Changing a minibinder against an HTH crp-type domain-containing protein

The target was an HTH crp-type domain-containing protein from Burkholderiales.

Target sequence: MNCRPHCAACCTAPSISSPIPGMPHGEAVAFQRLDQRLATCLLGRGSPITTTHQALADELGTVREMVTRLLKRFEQAGWLQLGRERITVLDARALRELAQGPV

Starting binder sequence: SEEEELDRFERLVKRASPEQRQALADRFIRMARRGRNLSRLFDVFLAIMMNLPLSKSTLERAARVLREKAGEDDERAQRAVDAFEREIRAL

This is the structural model for those sequences.
């Protein structure tokens, strides 16, 4: 009813279905925060990840600048290392904890 | 300077206790109203969204200030605010 179904489908194509325990919710399509969705996207790929920040932004339904900011924060936390069109995951457990945490 | 103030504020956001969350959000809104460095304001707002469990209404107030500062002619800034607002609506 609100948006067209496709406005969230490709951008939130989860590698893991995340049913919310208990009652049905209006957020049943797993609308995680953007940082959580980015972490999920990275975990769903084998490291090292060959991609661009723009390609990730397109996949996540956001803009390149947001992805760049988030990736730099993950790098500062020591969870990954950024290279030219390459992302190397250094701490997959930290990314998983973020992705599975509360919204 | 504004950049030094925002850097110190971001460090506070990352270590904030739950009791501090609303006060820090209100302080950010005041800083954003007088701030000139939009890129750094966006960085700090992202840190707020990642670290402080705030209500939609509080986040919407902050995003509204950032949209007002972005102005109609800065398409990159407008797209960034659109992305923030989309994330807030999904909460």

All structures and binding outcomes described here were computed rather than measured.

When E10K/F84Y was introduced into the binder, the prediction was much looser binding. In the starting design, E10 on helix 1 formed a salt bridge with target R73, and F84 on helix 5 lay against target M66. The variant could not be placed reliably on the target. Lysine may have turned an attraction into a repulsion, while tyrosine brought a polar hydroxyl to a hydrophobic contact. The starting design remained the parent sequence.

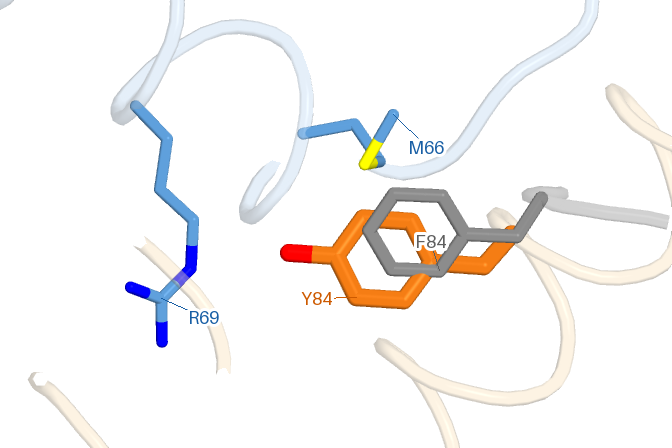
F84Y beside target M66 and R69, with the old side chain in gray, the new one in orange and target residues in blue. Only one of the repeated predictions is pictured each time, with dashes for its possible hydrogen bonds; a bond that most other predictions lack is treated as absent in the text.

Applied to the parent sequence, R76Q/L91F was predicted to be detrimental to binding. R76 on helix 5 had rested against target E65 and formed a salt bridge with it, though it also sat near the positive target R64. L91, at the binder's C-terminus, had only grazed target R33. The variant's position was uncertain, and this pair alone could not show which change was responsible. Neither was kept.

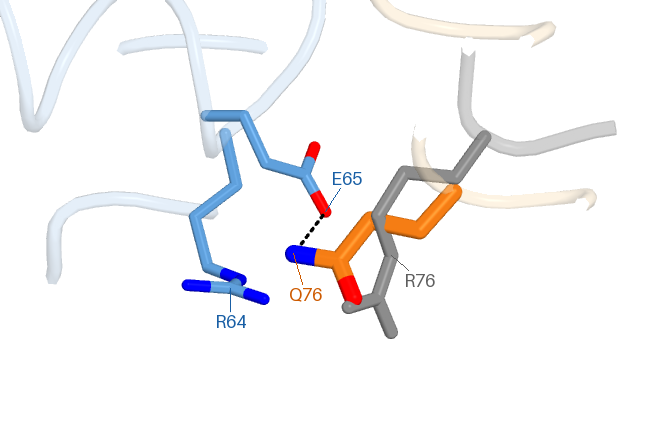
R76Q with target R64 and E65.

As for F42W/A90R, predicted binding suffered, and the pair was dropped. F42 on helix 3 had leaned on target R69, whereas A90 on helix 5 had no lasting contact. No dependable complex emerged. Tryptophan may have been too bulky, or the added arginine may have been unwelcome on a target surface already rich in arginines.

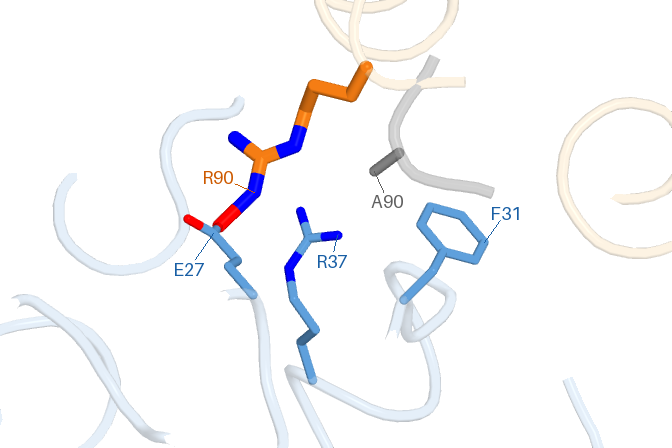
A90R with target E27, F31 and R37.

With R79M/R86Y, the modelled association with the target seemed to deteriorate. Both positions were on helix 5, where R79 had brushed target V63 and R86 had hydrogen-bonded to the backbone of target G61. The variant had no clear binding mode. Replacing two exposed charges with more hydrophobic groups may have cost useful polar interactions, and the parent sequence stayed as it was.

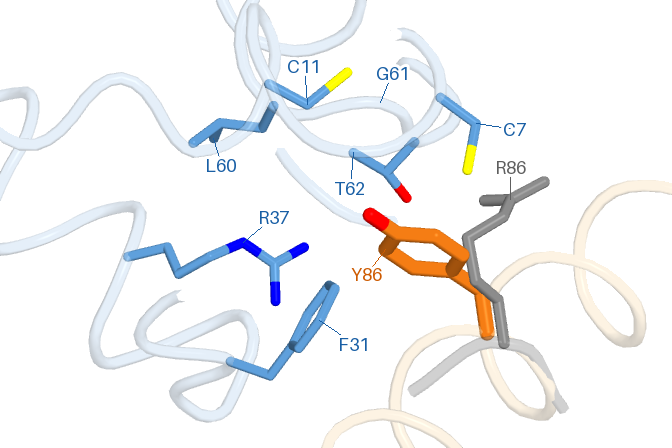
R86Y, overlaid on the earlier design's pose, near target L60, G61 and T62.

With L46F/F84Y, the binder was predicted to grip the target far worse. L46 on helix 3 had nestled against target R69, L70 and R73, and the variant no longer docked convincingly. A rigid ring may have fitted that spot less well than leucine. However, F84Y had now appeared in two heavy losses, so the hydroxyl near target M66 was also a suspect. Both changes were discarded.

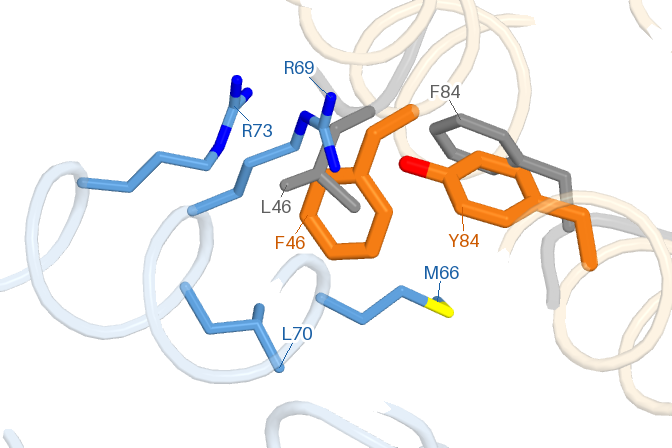
L46F/F84Y with target M66, R69, L70 and R73.

Introducing D43L/L91P gave much looser predicted binding, and neither change was retained. D43 on helix 3 had made a salt bridge with target R69 and a backbone hydrogen bond to target R73. Leucine cannot pair with a positive charge, a plausible reason why the variant found no settled position. Proline may also have disturbed the end of helix 5.

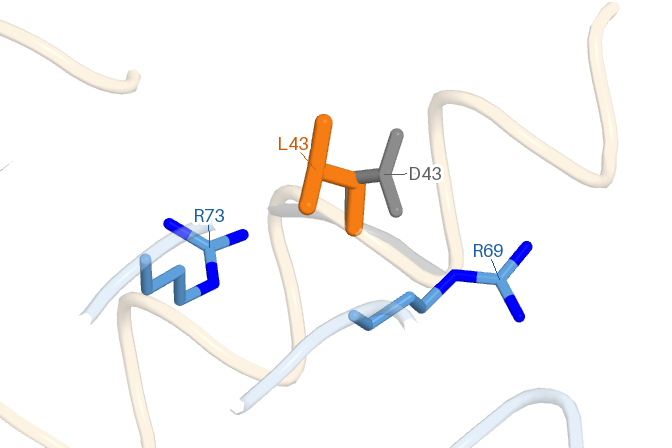
D43L, overlaid on the earlier design's pose, with target R69 and R73.

Applied alone, L91F was predicted to be detrimental to binding and was set aside. The leucine's faint contact with target R33 did little to explain why phenylalanine left the complex poorly defined. The result did show that L91F could account for the earlier loss with R76Q/L91F, leaving the effect of R76Q unresolved.

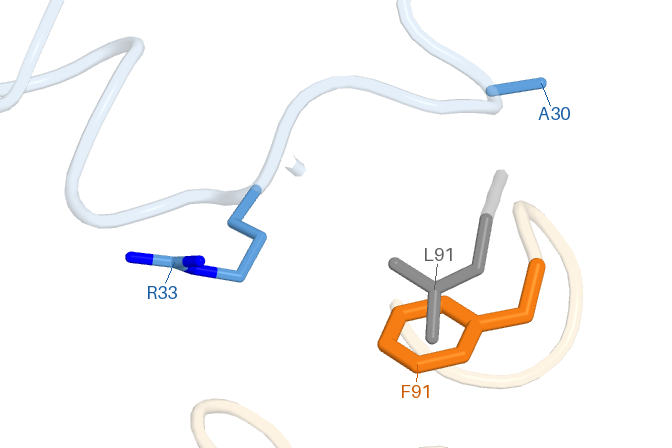
L91F with target A30 and R33.

In the case of A47K/R89K, predicted binding suffered greatly. A47 on helix 3 had lightly touched target R73, and R89 on helix 5 had no consistent partner. The variant's placement was unreliable. R89K preserved the charge, whereas A47K put a long, positive side chain near an arginine, making it the likelier cause, though it was not tested alone. The parent sequence was unchanged.

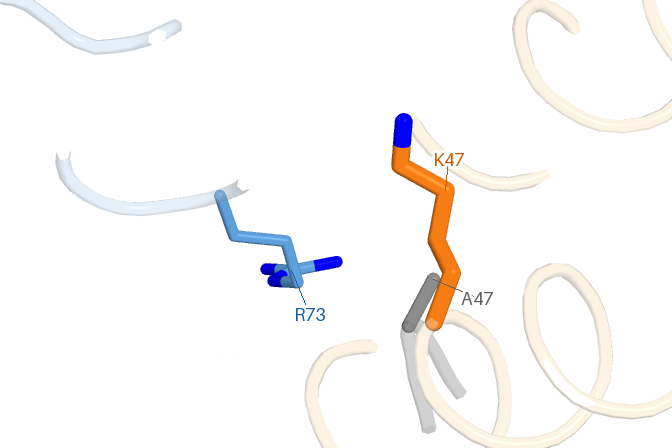
A47K beside target R73.

With K14H/L46W, the modelled association seemed to deteriorate sharply, and the pair was rejected. K14 on helix 1 had been close to the like charge of target R73, so a mostly neutral histidine might have eased repulsion. Yet no trustworthy complex formed. As with phenylalanine earlier, a large ring at position 46 may have crowded target R69, L70 and R73.

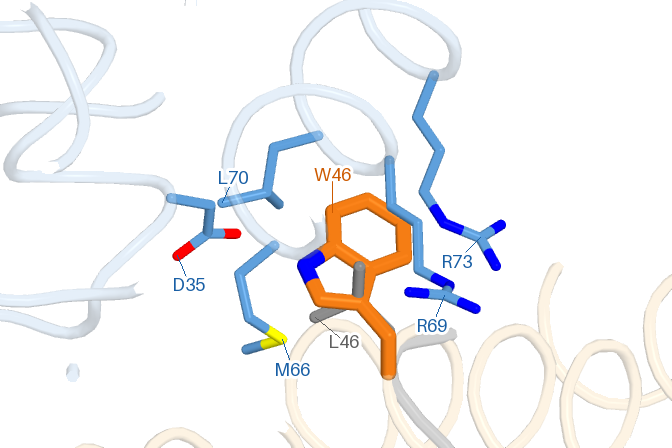
L46W, overlaid on the earlier design's pose, with target R69, L70 and R73.

With E87T/L91R, the binder was expected to grip the target far worse. E87 on helix 5 had formed a salt bridge with target R37, lain against target L34 and hydrogen-bonded to that leucine's backbone. The variant could not be positioned with any certainty. Threonine probably lacked the reach and charge to replace glutamate, while the new arginine added positive charge near target R33. Neither change went forward.

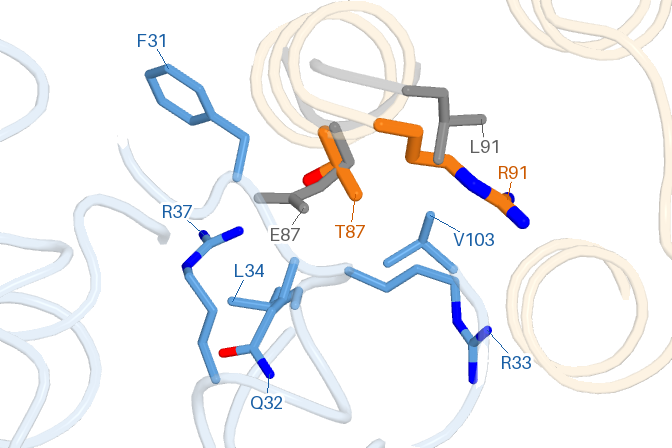
E87T/L91R, overlaid on the earlier design's pose, with target R33, L34 and R37.

When R76S was introduced, the prediction was much tighter binding. Arginine had formed a salt bridge with target E65 while sitting near the positive target R64. Serine engaged E65 through a hydrogen bond and removed the like-charge pairing. The inference was that a small, neutral donor suited this spot better, since a salt bridge can be offset by repulsion from next door. Glutamine had removed the charge too, but only alongside the unfavorable L91F. The R76S variant became the parent sequence.

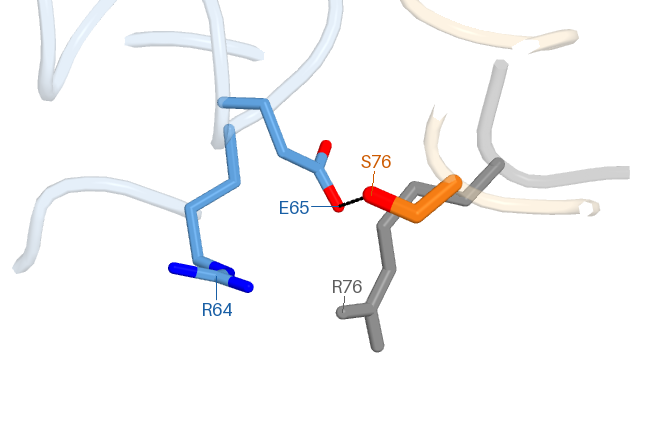
R76S with target R64 and E65.

Applied to this new parent sequence, F42W/E87R was predicted to be highly detrimental to binding. F42 had lain on target R69 and E87 had bridged to target R37, but the variant had no well-defined place on the target. Reversing the charge at position 87 probably set arginine against arginine. F42W had also featured in an earlier loss, so it may have contributed. Both were dropped.

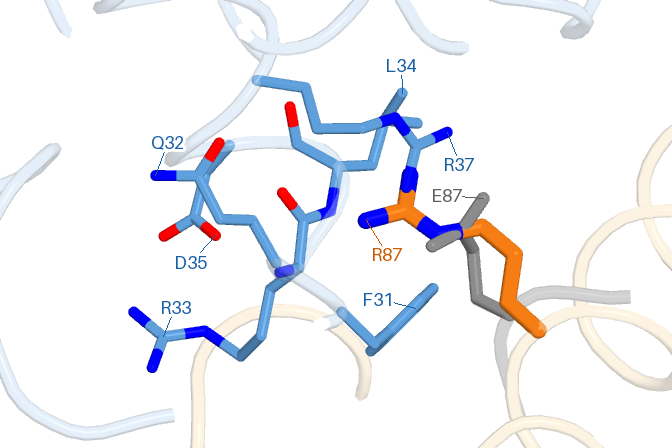
E87R, overlaid on the earlier design's pose, with target R33, L34 and R37.

As for F9L, predicted binding suffered, and phenylalanine was retained. Neither side chain at this helix 1 position made steady contact with the target, so the interface offered no explanation. The smaller residue may have altered how the binder's own helices fitted together.

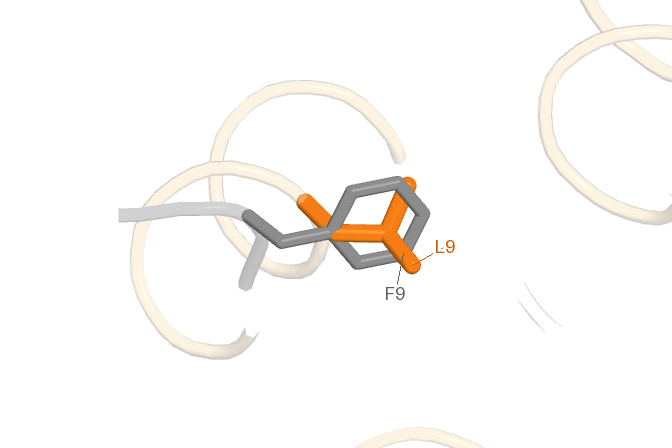
F9L, with no target residue near enough to be drawn.

With S39D/F42L, the modelled association seemed to improve. Both changes were on helix 3 and faced target R69. Aspartate kept the backbone hydrogen bond that serine had made and added a salt bridge, while leucine still lay against R69 as phenylalanine had. Giving this arginine another acidic partner was an appealing explanation, although the smaller side chain at position 42 may also have helped. Both changes joined R76S in the parent sequence.

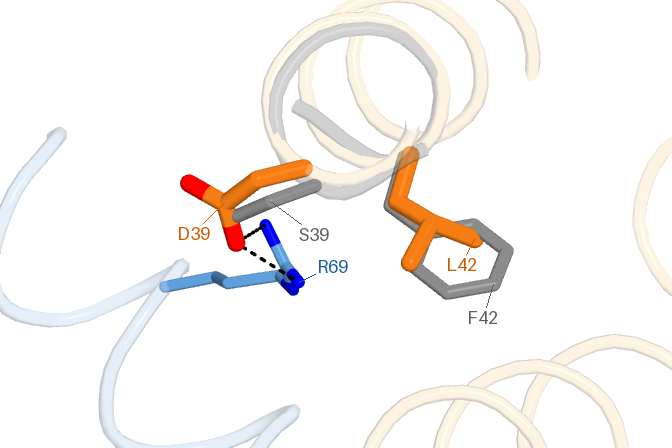
S39D/F42L beside target R69.

With E60R/A80Q, the binder was predicted to grip the target better. A80 on helix 5 had only skimmed target V63 and M66. Glutamine reached further, resting against target E65 and M66 and hydrogen-bonding to target R69, although binder A83 lost its packing against M66. Position 60 on helix 4 made no regular target contact before or after. The contacts pointed toward glutamine, whose side chain can both pack and hydrogen-bond, but the changes were not separated. Both were carried forward.

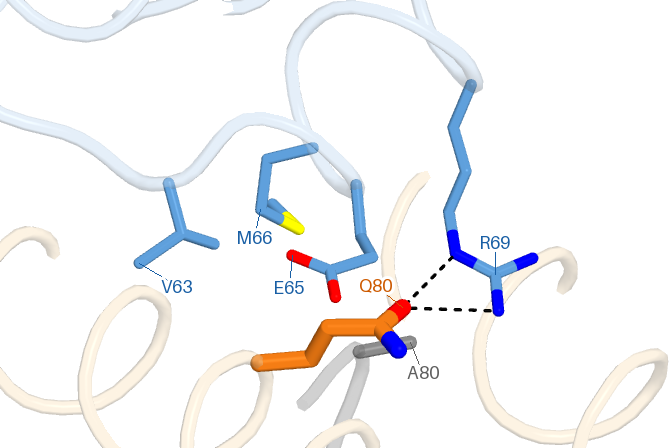
A80Q with target V63, E65, M66 and R69.

Introducing R86L left predicted binding about steady. By this stage, R86 only brushed target G61, T62 and V63, and leucine instead settled against target P14. Elsewhere, binder M50 lost a backbone hydrogen bond to target R33, and binder R79 was no longer close to the positive target R64. These gains and losses may have cancelled, and the parent sequence kept its arginine.

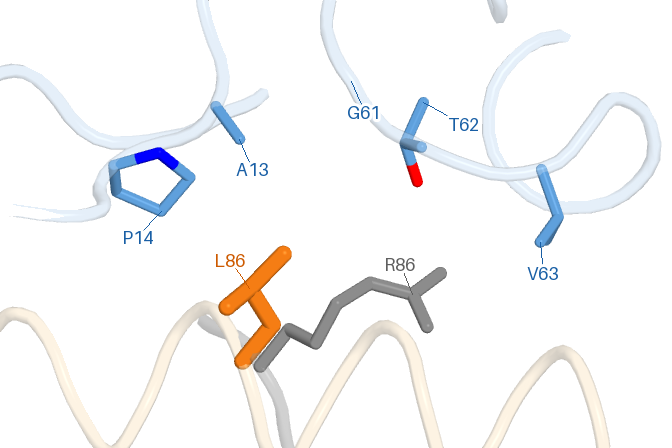
R86L with target P14, G61, T62 and V63.

Applied to the parent sequence, Q80M/A83K was predicted to be very detrimental to binding, and it was not adopted. Methionine could not reproduce glutamine's hydrogen bond to target R69. A83, also on helix 5, had been just within reach of target T62, V63 and M66, where lysine may have found too little room. Either change could explain why the variant lacked a credible docking arrangement.

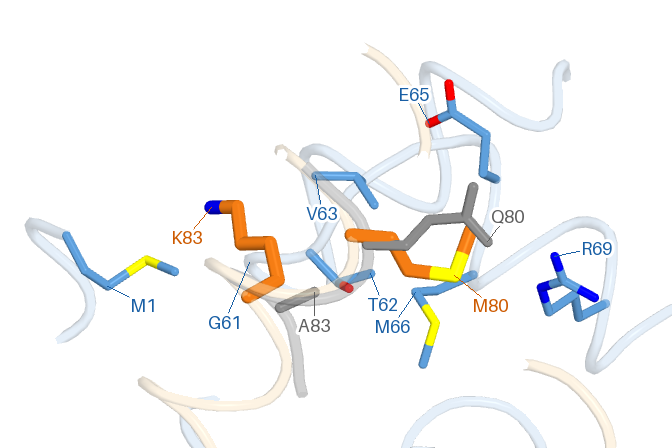
Q80M/A83K, overlaid on the earlier design's pose, with target V63, E65, M66 and R69.

In the case of L42E/L46Q, predicted binding suffered badly. L42 now made only light contact with target R69, while L46 sat against target R69 and L70. Glutamate might have paired with the arginine, but the variant's position could not be established. Making both helix 3 residues polar probably removed hydrophobic packing, within the binder or against the target. Both leucines stayed.

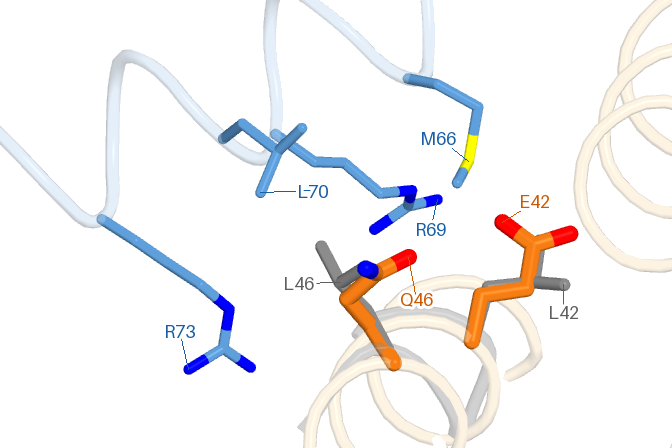
L42E/L46Q, overlaid on the earlier design's pose, with target M66, R69, L70 and R73.

With E19S/K56R, the modelled association seemed to hold. Position 19 on helix 2 and position 56 on helix 4 had no persistent target contacts with either the old or the new side chains, consistent with the lack of effect. The parent sequence was left as it stood.

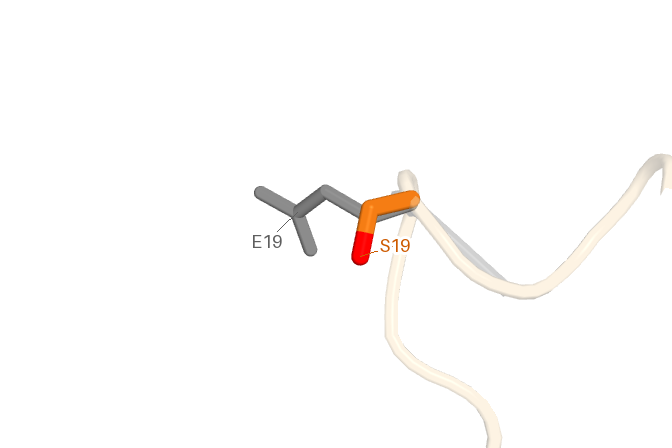
E19S, with no target residue within drawing range.

The best design overall carried S39D/F42L/E60R/R76S/A80Q. It was predicted to bind far better than the starting design, and its interface was modelled with confidence.

Final binder sequence: SEEEELDRFERLVKRASPEQRQALADRFIRMARRGRNLDRLLDVFLAIMMNLPLSKSTLRRAARVLREKAGEDDESAQRQVDAFEREIRAL

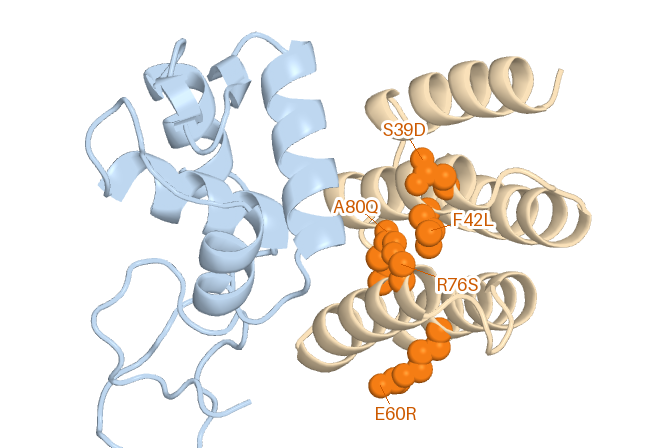
The whole final complex, with the target in pale blue, the binder in pale orange and side chains that differ from the start as orange spheres.

The predictions favored acidic side chains facing this target's arginines: binder D39 and D43 at target R69, binder E10 at target R73, and binder E87 at target R37. They also favored hydrophobic contacts alongside those charges, with binder L46 against target R69 and L70, and binder F84 against target M66. Binder M50 met target R33 and D35, and binder A90 and L91 rested on target F31. Around target E65, neutral polar residues were preferred at two binder positions: a small serine at 76, the only gain traced to a single change, and a longer glutamine at 80 that also reached target M66 and R69. Binder R79 supplied a salt bridge to E65.

The predictions disfavored variants that removed the acids at binder positions 10, 43 or 87, put lysine at 47 or 83, placed tryptophan at 42 or tyrosine at 84, or replaced L46 with an aromatic or polar residue. Those warnings came from paired changes and remained tentative for any one position. F9L and L91F each lowered predicted binding alone, so even residues with little or no target contact called for care.